Antibody Fv replacements at the surface of a FeoA-like protein

The target is a ferrous iron transporter FeoA-like domain-containing protein from Pseudomonadota: MGMTLEELARGQIARVIGFRSEDSGLEPKLREIGFAEDDEVEIVHFGPLMARPVCVRLNRTLIALRRNEAAAIEVSIG

The starting binder is an Fv with a heavy chain (HC) and a light chain (LC): VH: QVQLVQSGAEVKKPGASVKVSCKAFGYTFDLYYIHWVRQAPGQGLEWVGWILVFAGMTNYAQKFQGRVTMTRDTSISTAYMELSRLRSDDTAVYYCARTDFESGYFDIWGQGTMVTVSS VL: DIQMTQSPSSVSASVGDRVTIACRASESVSNYLNWYQQRPGKAPQLLIYAASNLASGVPSRFSGSGSGTDFTLTINSLQPEDFATYYCQQAFSEDFTFGGGTKLEIK

Predicted complex (target, then binder):
């Protein structure tokens, strides 16, 4: 179950189960944006390059994340 | 019916700024990027940058970093490009164009805005 | 930046001819390569996307091919309305870039 949000396929729906904390400032930032355990997430858009933002549907809201930010969010498909 | 309509031609002096608008019709503005592409007289197309509309996130070509600001007002479906510290080689037609989240092709273009920078 | 090099910069051809225009990327862009037609005084219009797919309403005499770094736009049976400048554009990197253009003149 060590899947991250960045690893979801486009249109694949998952739930947040936790965060990877390799960067001590990243989890607080993502929680401030609104990510929390049990939130529903979906990748709406991903590009071929790491520099392009990942467009994520968090519940009913669209959020743009850098790929390293999406990689910090642990998810489960269910 | 899907279209992008830009503001009118501008004449500016070197050192001034210009702000060009691009109003979207006939589609859900928030779900697209708006790009700006310029074309100097007799020259090719040059990409300036994009704005991801719903997020307000931007990306600018390196040569325009520090001089360009792209914004939008989603309540009126309008994107803006502001270019500062103008110089004569900024004289060009400035186009807005959209892409969706995945592709990268410009399927709809505005009519272009001529910006002339002369002393 | 991924540099896009078009050749030739201009070409003269007769109605009915087959014309090819080349576009080369400085590094692989996979199939994220688009072609545009720009008639004098007009905004560019999408012609080909993802290297080989015709945009809506584009005549079948236009075709695109290639992947990676080398791409070709082909116009079979050239028509008078094809007088225009053609641009390739890569969408692989975050910083989009265009080729320098190829002006097609009808003899």
């Amino acid at each position: 179950m060590g899947m991250t949000l960045e690893e979801l396929a486009r249109g694949q729906i998952a739930r947040v189960i936790g965060f990877r904390s390799e960067d001590s400032g990243l989890e607080p930032k993502l929680r401030e944006i609104g990510f929390a355990e049990d939130d529903e997430v979906e990748i709406v858009h991903f590009g071929p390059l790491m520099a392009r933002p990942v467009c994520v549907r968090l519940n009913r809201t669209l959020i743009a994340l850098r790929r390293n930010e999406a990689a910090a969010i642990e998810v489960s498909i269910g | 019916q899907v279209q992008l309509v830009q503001s009118g031609a501008e004449v500016k002096k070197p050192g001034a700024s210009v702000k060009v608008s691009c109003k979207a019709f006939g589609y859900t503005f928030d779900l697209y990027y708006i790009h700006w592409v310029r074309q100097a007289p007799g020259q090719g197309l040059e990409w300036v940058g994009w704005i991801l509309v719903f997020a307000g996130m931007t990306n600018y070509a390196q040569k325009f970093q520090g001089r360009v600001t792209m914004t939008r007002d989603t309540s009126i479906s309008t994107a803006y490009m502001e270019l500062s510290r103008l110089r004569s080689d900024d004289t060009a037609v400035y186009y807005c164009a959209r892409t969706d989240f995945e592709s990268g092709y410009f399927d709809i273009w505005g009519q272009g805005t001529m910006v002339t920078v002369s002393s | 930046d991924i540099q896009m090099t078009q050749s030739p910069s201009s070409v003269s051809a007769s109605v009915g001819d087959r014309v090819t225009i080349a576009c080369r990327a400085s590094e692989s862009v996979s199939n994220y390569l688009n072609w545009y037609q720009q008639r004098p005084g007009k905004a560019p219009q999408l012609l080909i996307y993802a290297a080989s797919n015709l945009a809506s309403g584009v005549p079948s005499r236009f075709s695109g091919s290639g992947s990676g770094t080398d791409f070709t736009l082909t116009i079979n049976s050239l028509q008078p309305e094809d007088f225009a400048t053609y641009y390739c554009q890569q969408a692989f990197s975050e910083d989009f870039t265009f080729g320098g253009g190829t002006k097609l003149e009808i003899k």

The target site comprises strand residues His45, Phe46, Val54, Cys55 and Leu62 through Leu65, and loop residues Arg10, Gly47 through Leu49, Ala51 through Pro53, and Arg66. Binder residues are labeled HC or LC, and unlabeled residues belong to the target. Numbering runs sequentially along each chain, not by an antibody scheme. All structures and binding effects are computed, not measured. Each mutant is built on and compared with the incumbent, the best design so far. The first incumbent is the starting Fv, which has no reliable modeled pose.

1. Bearing HC p.Leu52Phe, LC p.Ser93Arg and LC p.Phe96Glu, the binder is predicted to bind less strongly. The replacements enlarge a CDR-H2 side chain and add charges to CDR-L3. Neither design docks convincingly, so contacts cannot explain the decline.

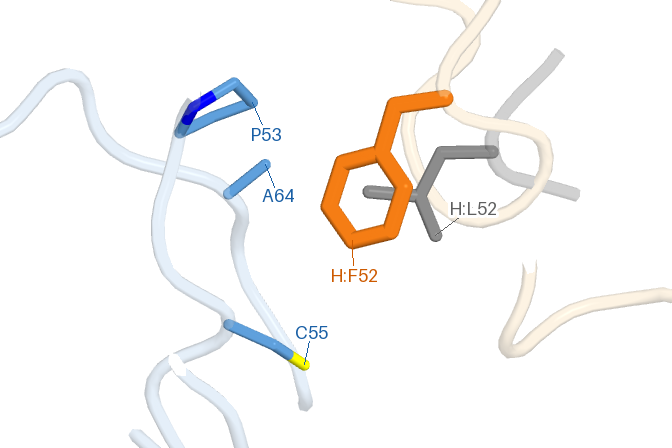
HC p.Leu52Phe is shown near Pro53, Cys55 and Ala64, with the old side chain gray, the new one orange and target residues blue. Here and below, any dashes link polar atoms that lie close in one sampled model; a bond that most other predictions lack is treated as absent in the text.

2. After HC p.Leu52Tyr and HC p.Met57Val, the binder is expected to bind more loosely. CDR-H2 gains a ring and trades a flexible side chain for a short, branched one. Its placement remains uncertain.

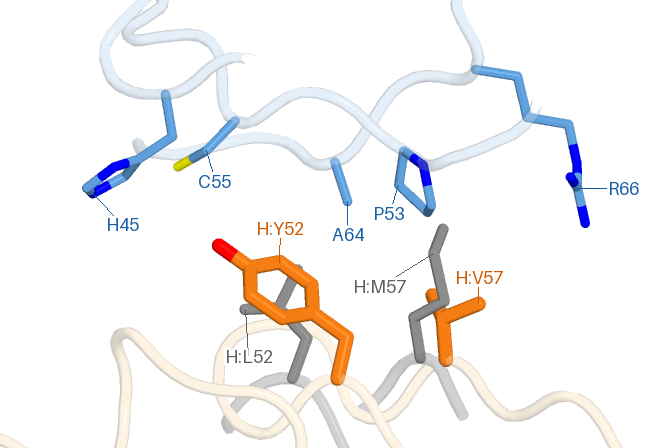
HC p.Met57Val and HC p.Leu52Tyr appear with His45, Pro53, Cys55, Ala64 and Arg66.

3. Modeling suggests that HC p.Met57Phe, HC p.Glu102Met and LC p.Ala91Gln loosen binding. CDR-H3 loses a charge while CDR-H2 and CDR-L3 gain bulk, again without an interpretable pose.

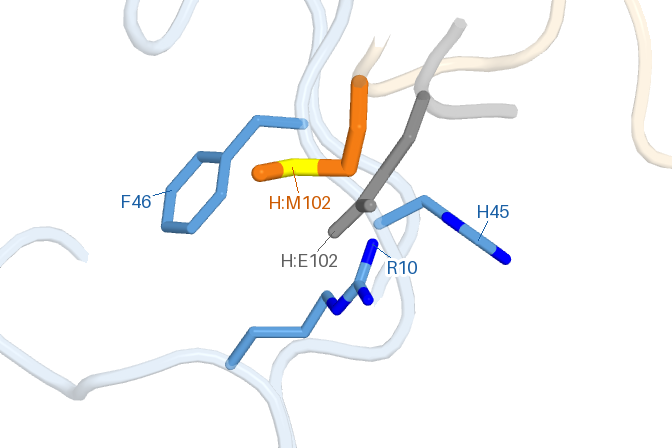
HC p.Glu102Met appears with Arg10, His45 and Phe46.

4. The predicted effect of HC p.Leu52Thr with LC p.Ser93Trp is unfavorable, and docking stays unresolved. Both aromatic and small polar residues at HC position 52 thus accompany losses, though always alongside other replacements.

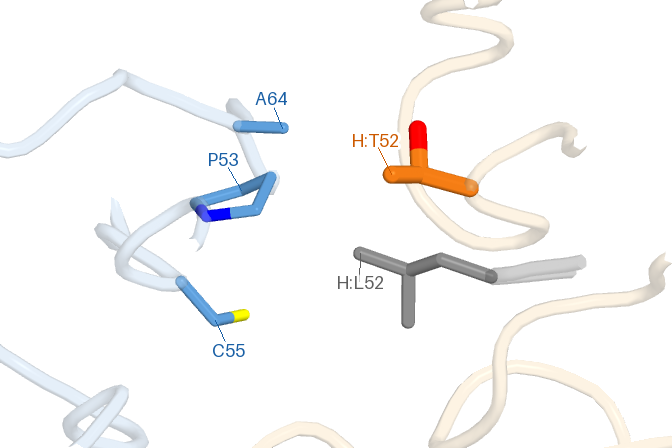
HC p.Leu52Thr appears with Pro53, Cys55 and Ala64.

5. For predicted binding, HC p.Thr28Ser, HC p.Gly104Thr and LC p.Val29Ile are highly beneficial, and this mutant becomes the incumbent. A well-defined pose emerges, with HC Thr104 of CDR-H3 against Pro48. HC Ser28 and LC Ile29 make no consistent target contact. Threonine may supply packing surface and loop rigidity that glycine lacks, but its contribution is not isolated.

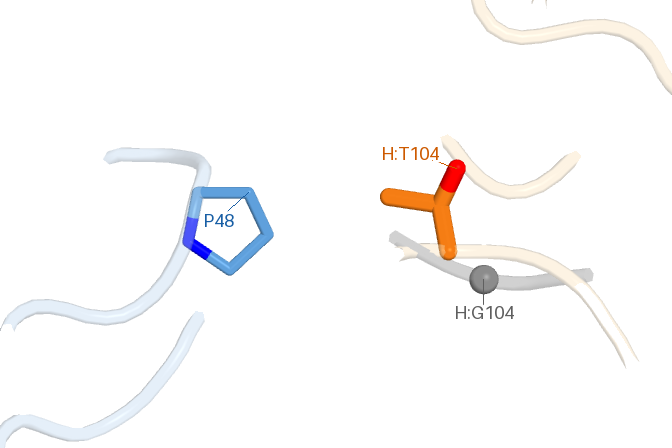
HC p.Gly104Thr appears with Pro48, with the earlier binder superposed on the mutant's pose.

6. If HC p.Phe101Val, LC p.Ser93Asn and LC p.Phe96Ile are made, binding is expected to be poorer. HC Phe101 spans His45 through Gly47 and Pro53 through Cys55, whereas valine reaches only His45 and Cys55. The LC replacements give up a backbone hydrogen bond and packing at Arg52. New contacts elsewhere with Pro53 and Ala51 apparently do not compensate.

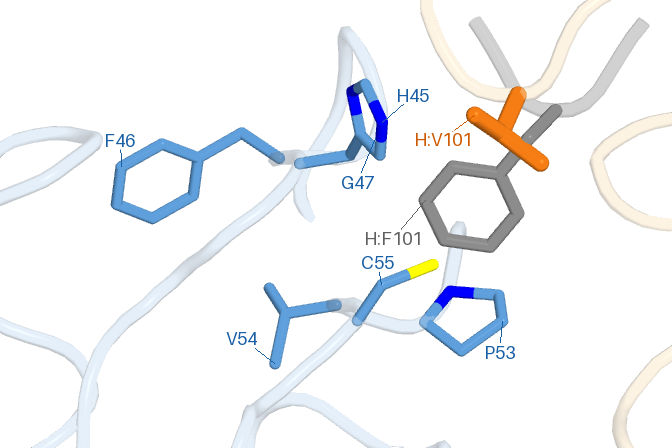
HC p.Phe101Val appears with His45 through Gly47 and Pro53 through Cys55.

7. Bearing HC p.Phe54Ile, HC p.Met57Glu and HC p.Glu102Val, the binder is predicted to bind far less strongly, and its pose becomes unreliable. In the incumbent, HC Phe54 covers Cys55 and Leu62 through Ala64, HC Met57 rests on Pro53 and Ala64, and HC Glu102 forms a salt bridge with Arg10 and a hydrogen bond with His45. Removing the ring, placing charge on a nonpolar patch and deleting the ion pair could each contribute.

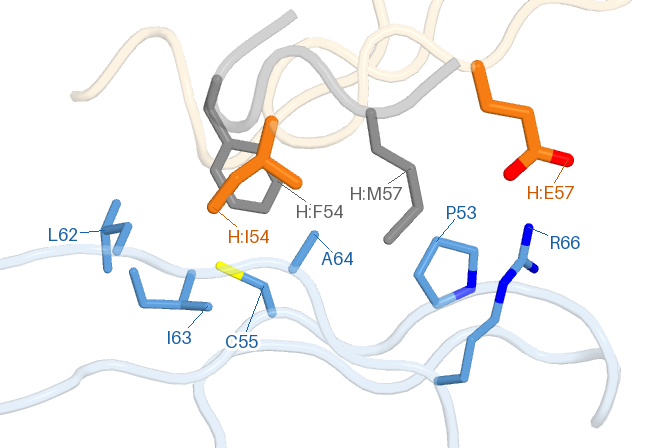
HC p.Phe54Ile and HC p.Met57Glu appear with Pro53, Cys55, Leu62 through Ala64, and Arg66.

8. After LC p.Ala91Gly and LC p.Phe92Leu, the binder is expected to bind more loosely. LC Gly91 keeps the backbone hydrogen bond to Arg52, and LC Leu92 settles against Leu49, where phenylalanine only grazes Leu49, Ala51 and Arg52. These contacts do not explain the loss.

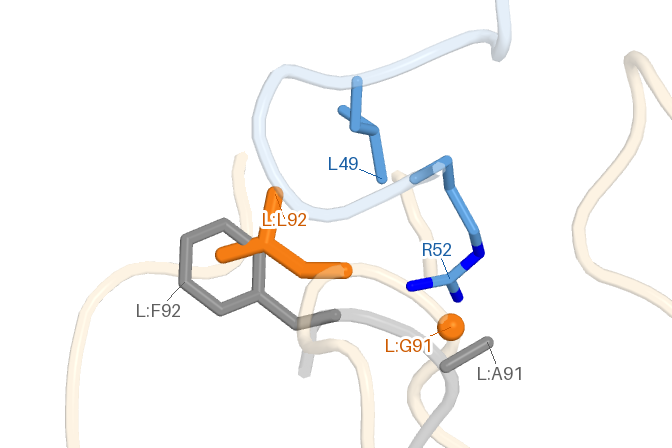
LC p.Phe92Leu and LC p.Ala91Gly appear with Leu49 and Arg52.

9. The modeled complex suggests that LC p.Ala91Gly with LC p.Phe96Trp tightens binding, and both are carried forward. Arg52 loses its hydrogen bonds with the backbone at LC positions 91 and 93 and most of its packing at LC position 96. It instead bonds to HC Tyr33, which also packs against it, and to the HC Phe101 backbone. This exchange may outweigh the loss of a salt bridge between LC Glu94 and Arg66.

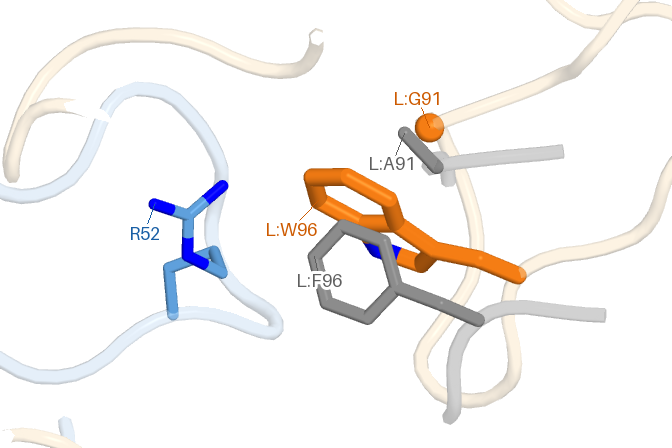
LC p.Ala91Gly and LC p.Phe96Trp appear with Arg52.

10. The computed effect of HC p.Phe54Asn with LC p.Gly91Asp is strongly unfavorable, and no dependable pose remains. Asparagine probably cannot replace the ring over Cys55 and Leu62 through Ala64, while aspartate introduces charge near the nonpolar Leu49.

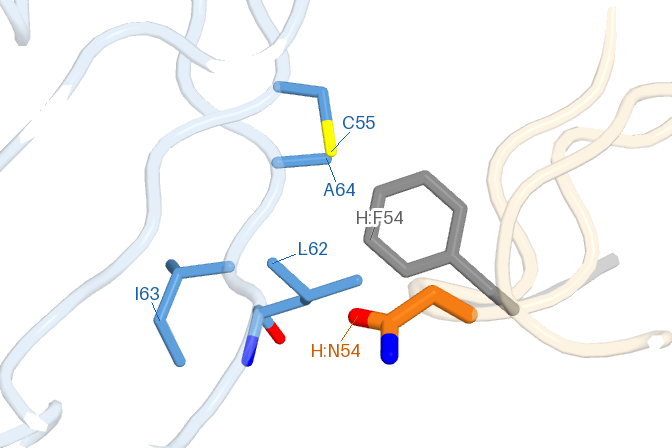
HC p.Phe54Asn appears with Cys55, Leu62, Ile63 and Ala64.

11. For predicted binding, HC p.Tyr33His, HC p.Asp100Leu and HC p.Ser103Ala are highly detrimental. All three positions keep their contacts with Arg52, leaving the cause unclear. One possibility is the removal of negative charge beside that arginine.

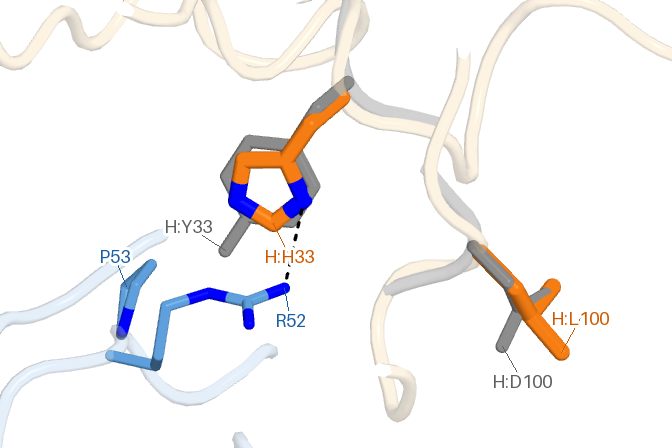
HC p.Tyr33His and HC p.Asp100Leu appear with Arg52 and Pro53.

12. If HC p.Ser103Arg and HC p.Thr104Glu are made, binding is expected to be much poorer. HC Glu104 gives up threonine's contact with Pro48 for packing on Leu49 and a salt bridge with Arg52. However, Arg52 loses its hydrogen bonds with HC positions 33, 101 and 103, a network that seems worth more than the new ion pair.

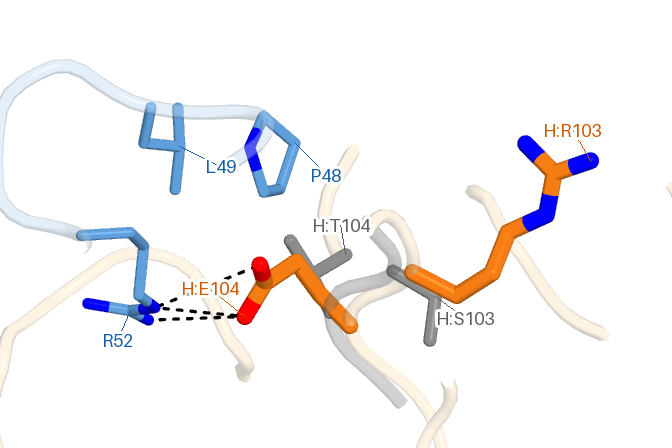
HC p.Thr104Glu and HC p.Ser103Arg appear with Pro48, Leu49 and Arg52.

13. Bearing HC p.Thr99Ser, HC p.Ser103Gly and LC p.Phe92Tyr, the binder is predicted to bind far less strongly. LC Tyr92 stays on Leu49, but Arg52 loses its bond to the backbone at HC position 103, its slight contact at HC position 99 and its hold on HC Tyr33. HC Leu31 also leaves His45. A more flexible CDR-H3 may be responsible.

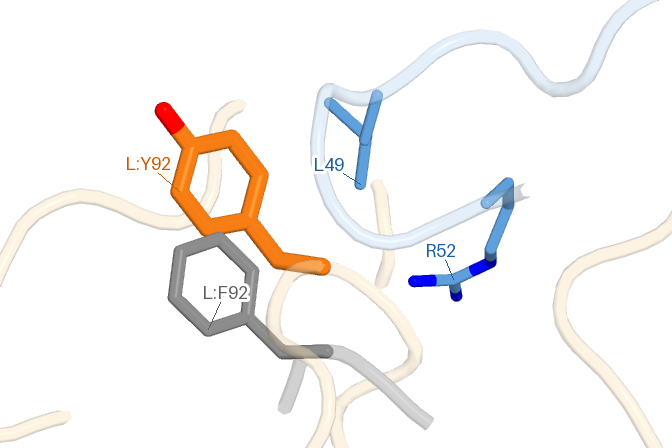
LC p.Phe92Tyr appears with Leu49 and Arg52.

14. After HC p.Val53Phe, HC p.Asp100Glu and LC p.Phe92Tyr, the binder is expected to bind tighter and becomes the incumbent. Like their predecessors, HC Phe53 makes no lasting target contact, HC Glu100 skims Arg52 and LC Tyr92 lies against Leu49. The contacts leave the gain unexplained.

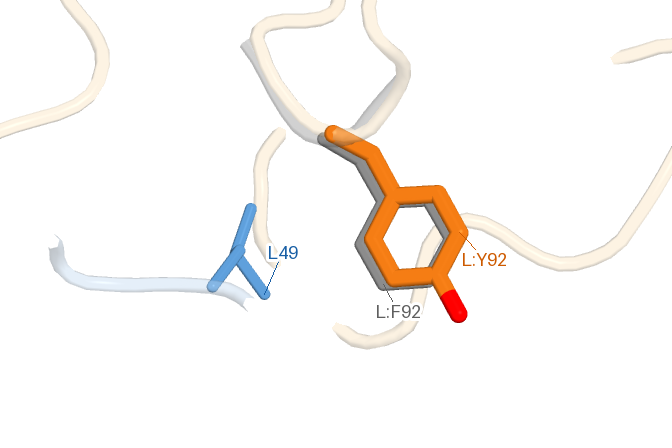
LC p.Phe92Tyr appears with Leu49.

15. The modeled complex suggests that HC p.Phe101Val with HC p.Ser103Tyr greatly loosens binding. Valine retains only His45 from the ring's broad footprint, and tyrosine merely brushes Pro48. Both positions and HC Tyr33 lose their hydrogen bonds to Arg52, which returns to LC partners, and HC Thr104 leaves Pro48. The pair appears to unseat CDR-H3.

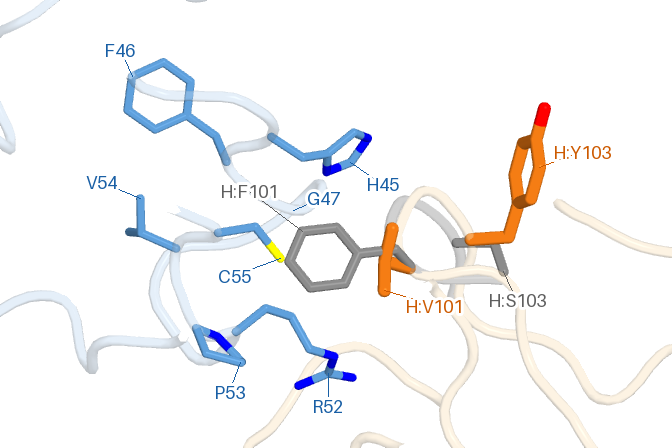
HC p.Phe101Val and HC p.Ser103Tyr appear with His45 through Gly47 and Arg52 through Cys55.

16. The predicted effect of HC p.Phe53Val, HC p.Ser103Gly and LC p.Trp96Phe is unfavorable. Contacts at these positions, two of which revert to starting residues, are unchanged. The cost may lie elsewhere: HC Glu102 loses its bridge to Arg10, HC Tyr33 leaves Pro53 and HC Met57 leaves Arg66, although LC Glu94 regains its bridge to Arg66.

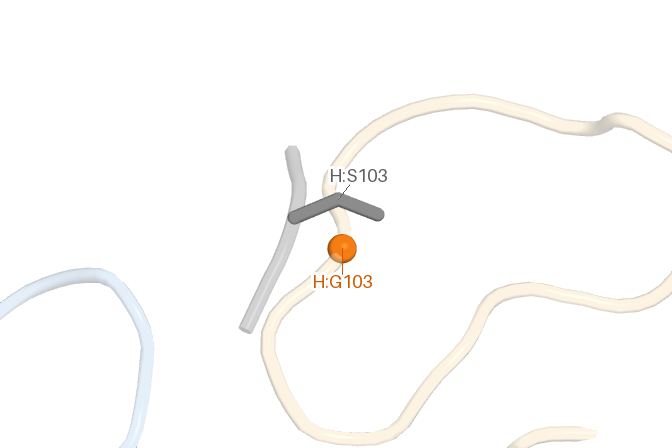
HC p.Ser103Gly appears with no target residue near enough to draw.

17. For predicted binding, HC p.Leu31His, HC p.Tyr33Lys and HC p.Ala55Met are highly detrimental, and the pose becomes uncertain. In the incumbent's CDR-H1, HC Leu31 covers His45 and Cys55, and HC Tyr33 holds Arg52 and Pro53. Histidine may pack less well, lysine may repel Arg52, and methionine may crowd Ala64, which HC Ala55 just reaches.

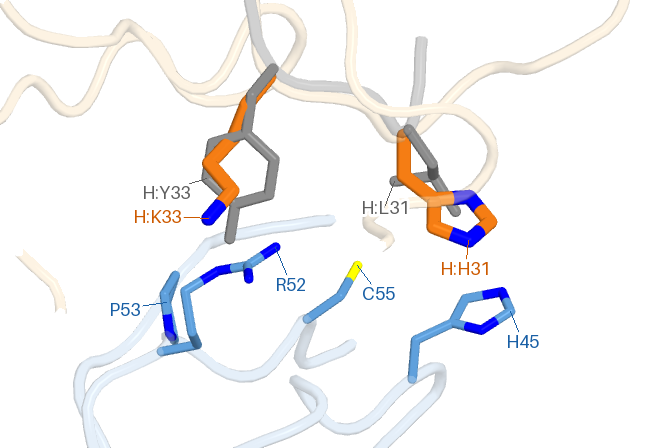
HC p.Leu31His and HC p.Tyr33Lys appear with His45, Arg52, Pro53 and Cys55, with the mutant superposed on the earlier pose.

18. If HC p.Thr58Tyr, HC p.Glu102Arg and LC p.Tyr32Phe are made, binding is expected to be comparable, and the incumbent stands. HC Arg102 trades glutamate's bonds with Arg10 and His45 for glancing contacts. A new hydrogen bond from the HC Tyr58 backbone to Arg66 may offset this, while LC Phe32 preserves packing on Leu49.

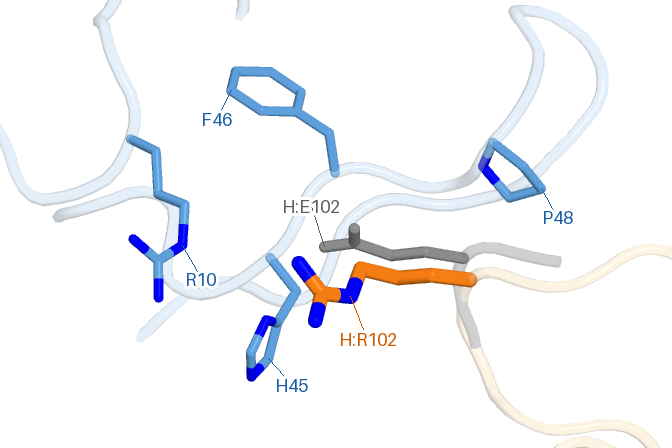
HC p.Glu102Arg appears with Arg10, His45, Phe46 and Pro48.

The best design is mutant 14, which includes the replacements of mutants 5 and 9. It has a confidently modeled interface and is predicted to bind far better than the starting Fv: VH: QVQLVQSGAEVKKPGASVKVSCKAFGYSFDLYYIHWVRQAPGQGLEWVGWILFFAGMTNYAQKFQGRVTMTRDTSISTAYMELSRLRSDDTAVYYCARTEFESTYFDIWGQGTMVTVSS VL: DIQMTQSPSSVSASVGDRVTIACRASESISNYLNWYQQRPGKAPQLLIYAASNLASGVPSRFSGSGSGTDFTLTINSLQPEDFATYYCQQGYSEDWTFGGGTKLEIK

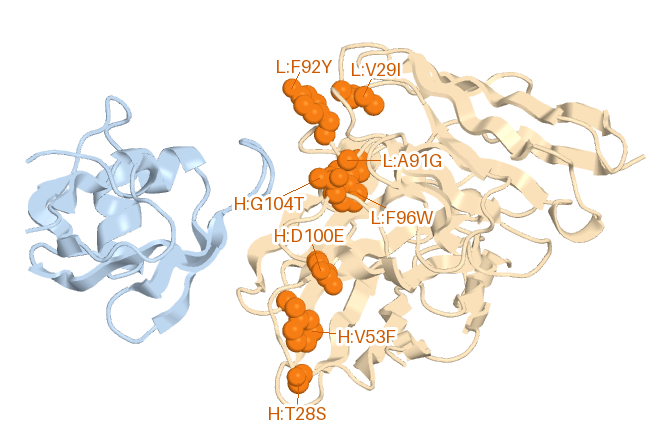
The final complex shows the target in pale blue and the binder in pale orange, with side chains that differ from the start as orange spheres.

The predictions favor broad nonpolar coverage of this target, although no mutant isolates a single replacement. Aromatic rings at HC Phe101 and HC Phe54 cover the strands around Cys55, flanked by the hydrophobic HC Leu31, HC Trp50 and HC Met57. The small, branched HC Thr104 meets Pro48, and the rings of LC Tyr32 and LC Tyr92 meet Leu49.

The favored polar anchor is Arg52, held by HC Tyr33 and the backbones of HC Phe101 and HC Ser103. This arrangement arrives with LC Gly91 and LC Trp96 and has an acidic residue nearby at HC position 100. HC Glu102 pairs with Arg10, but appears dispensable in at least one combination.

The predictions disfavor combinations that shrink HC Phe54 or HC Phe101, replace HC Tyr33 or HC Ser103, or put charge against the nonpolar patches. They also disfavor gaining a salt bridge to Arg52 at the expense of its hydrogen bonds with the heavy chain.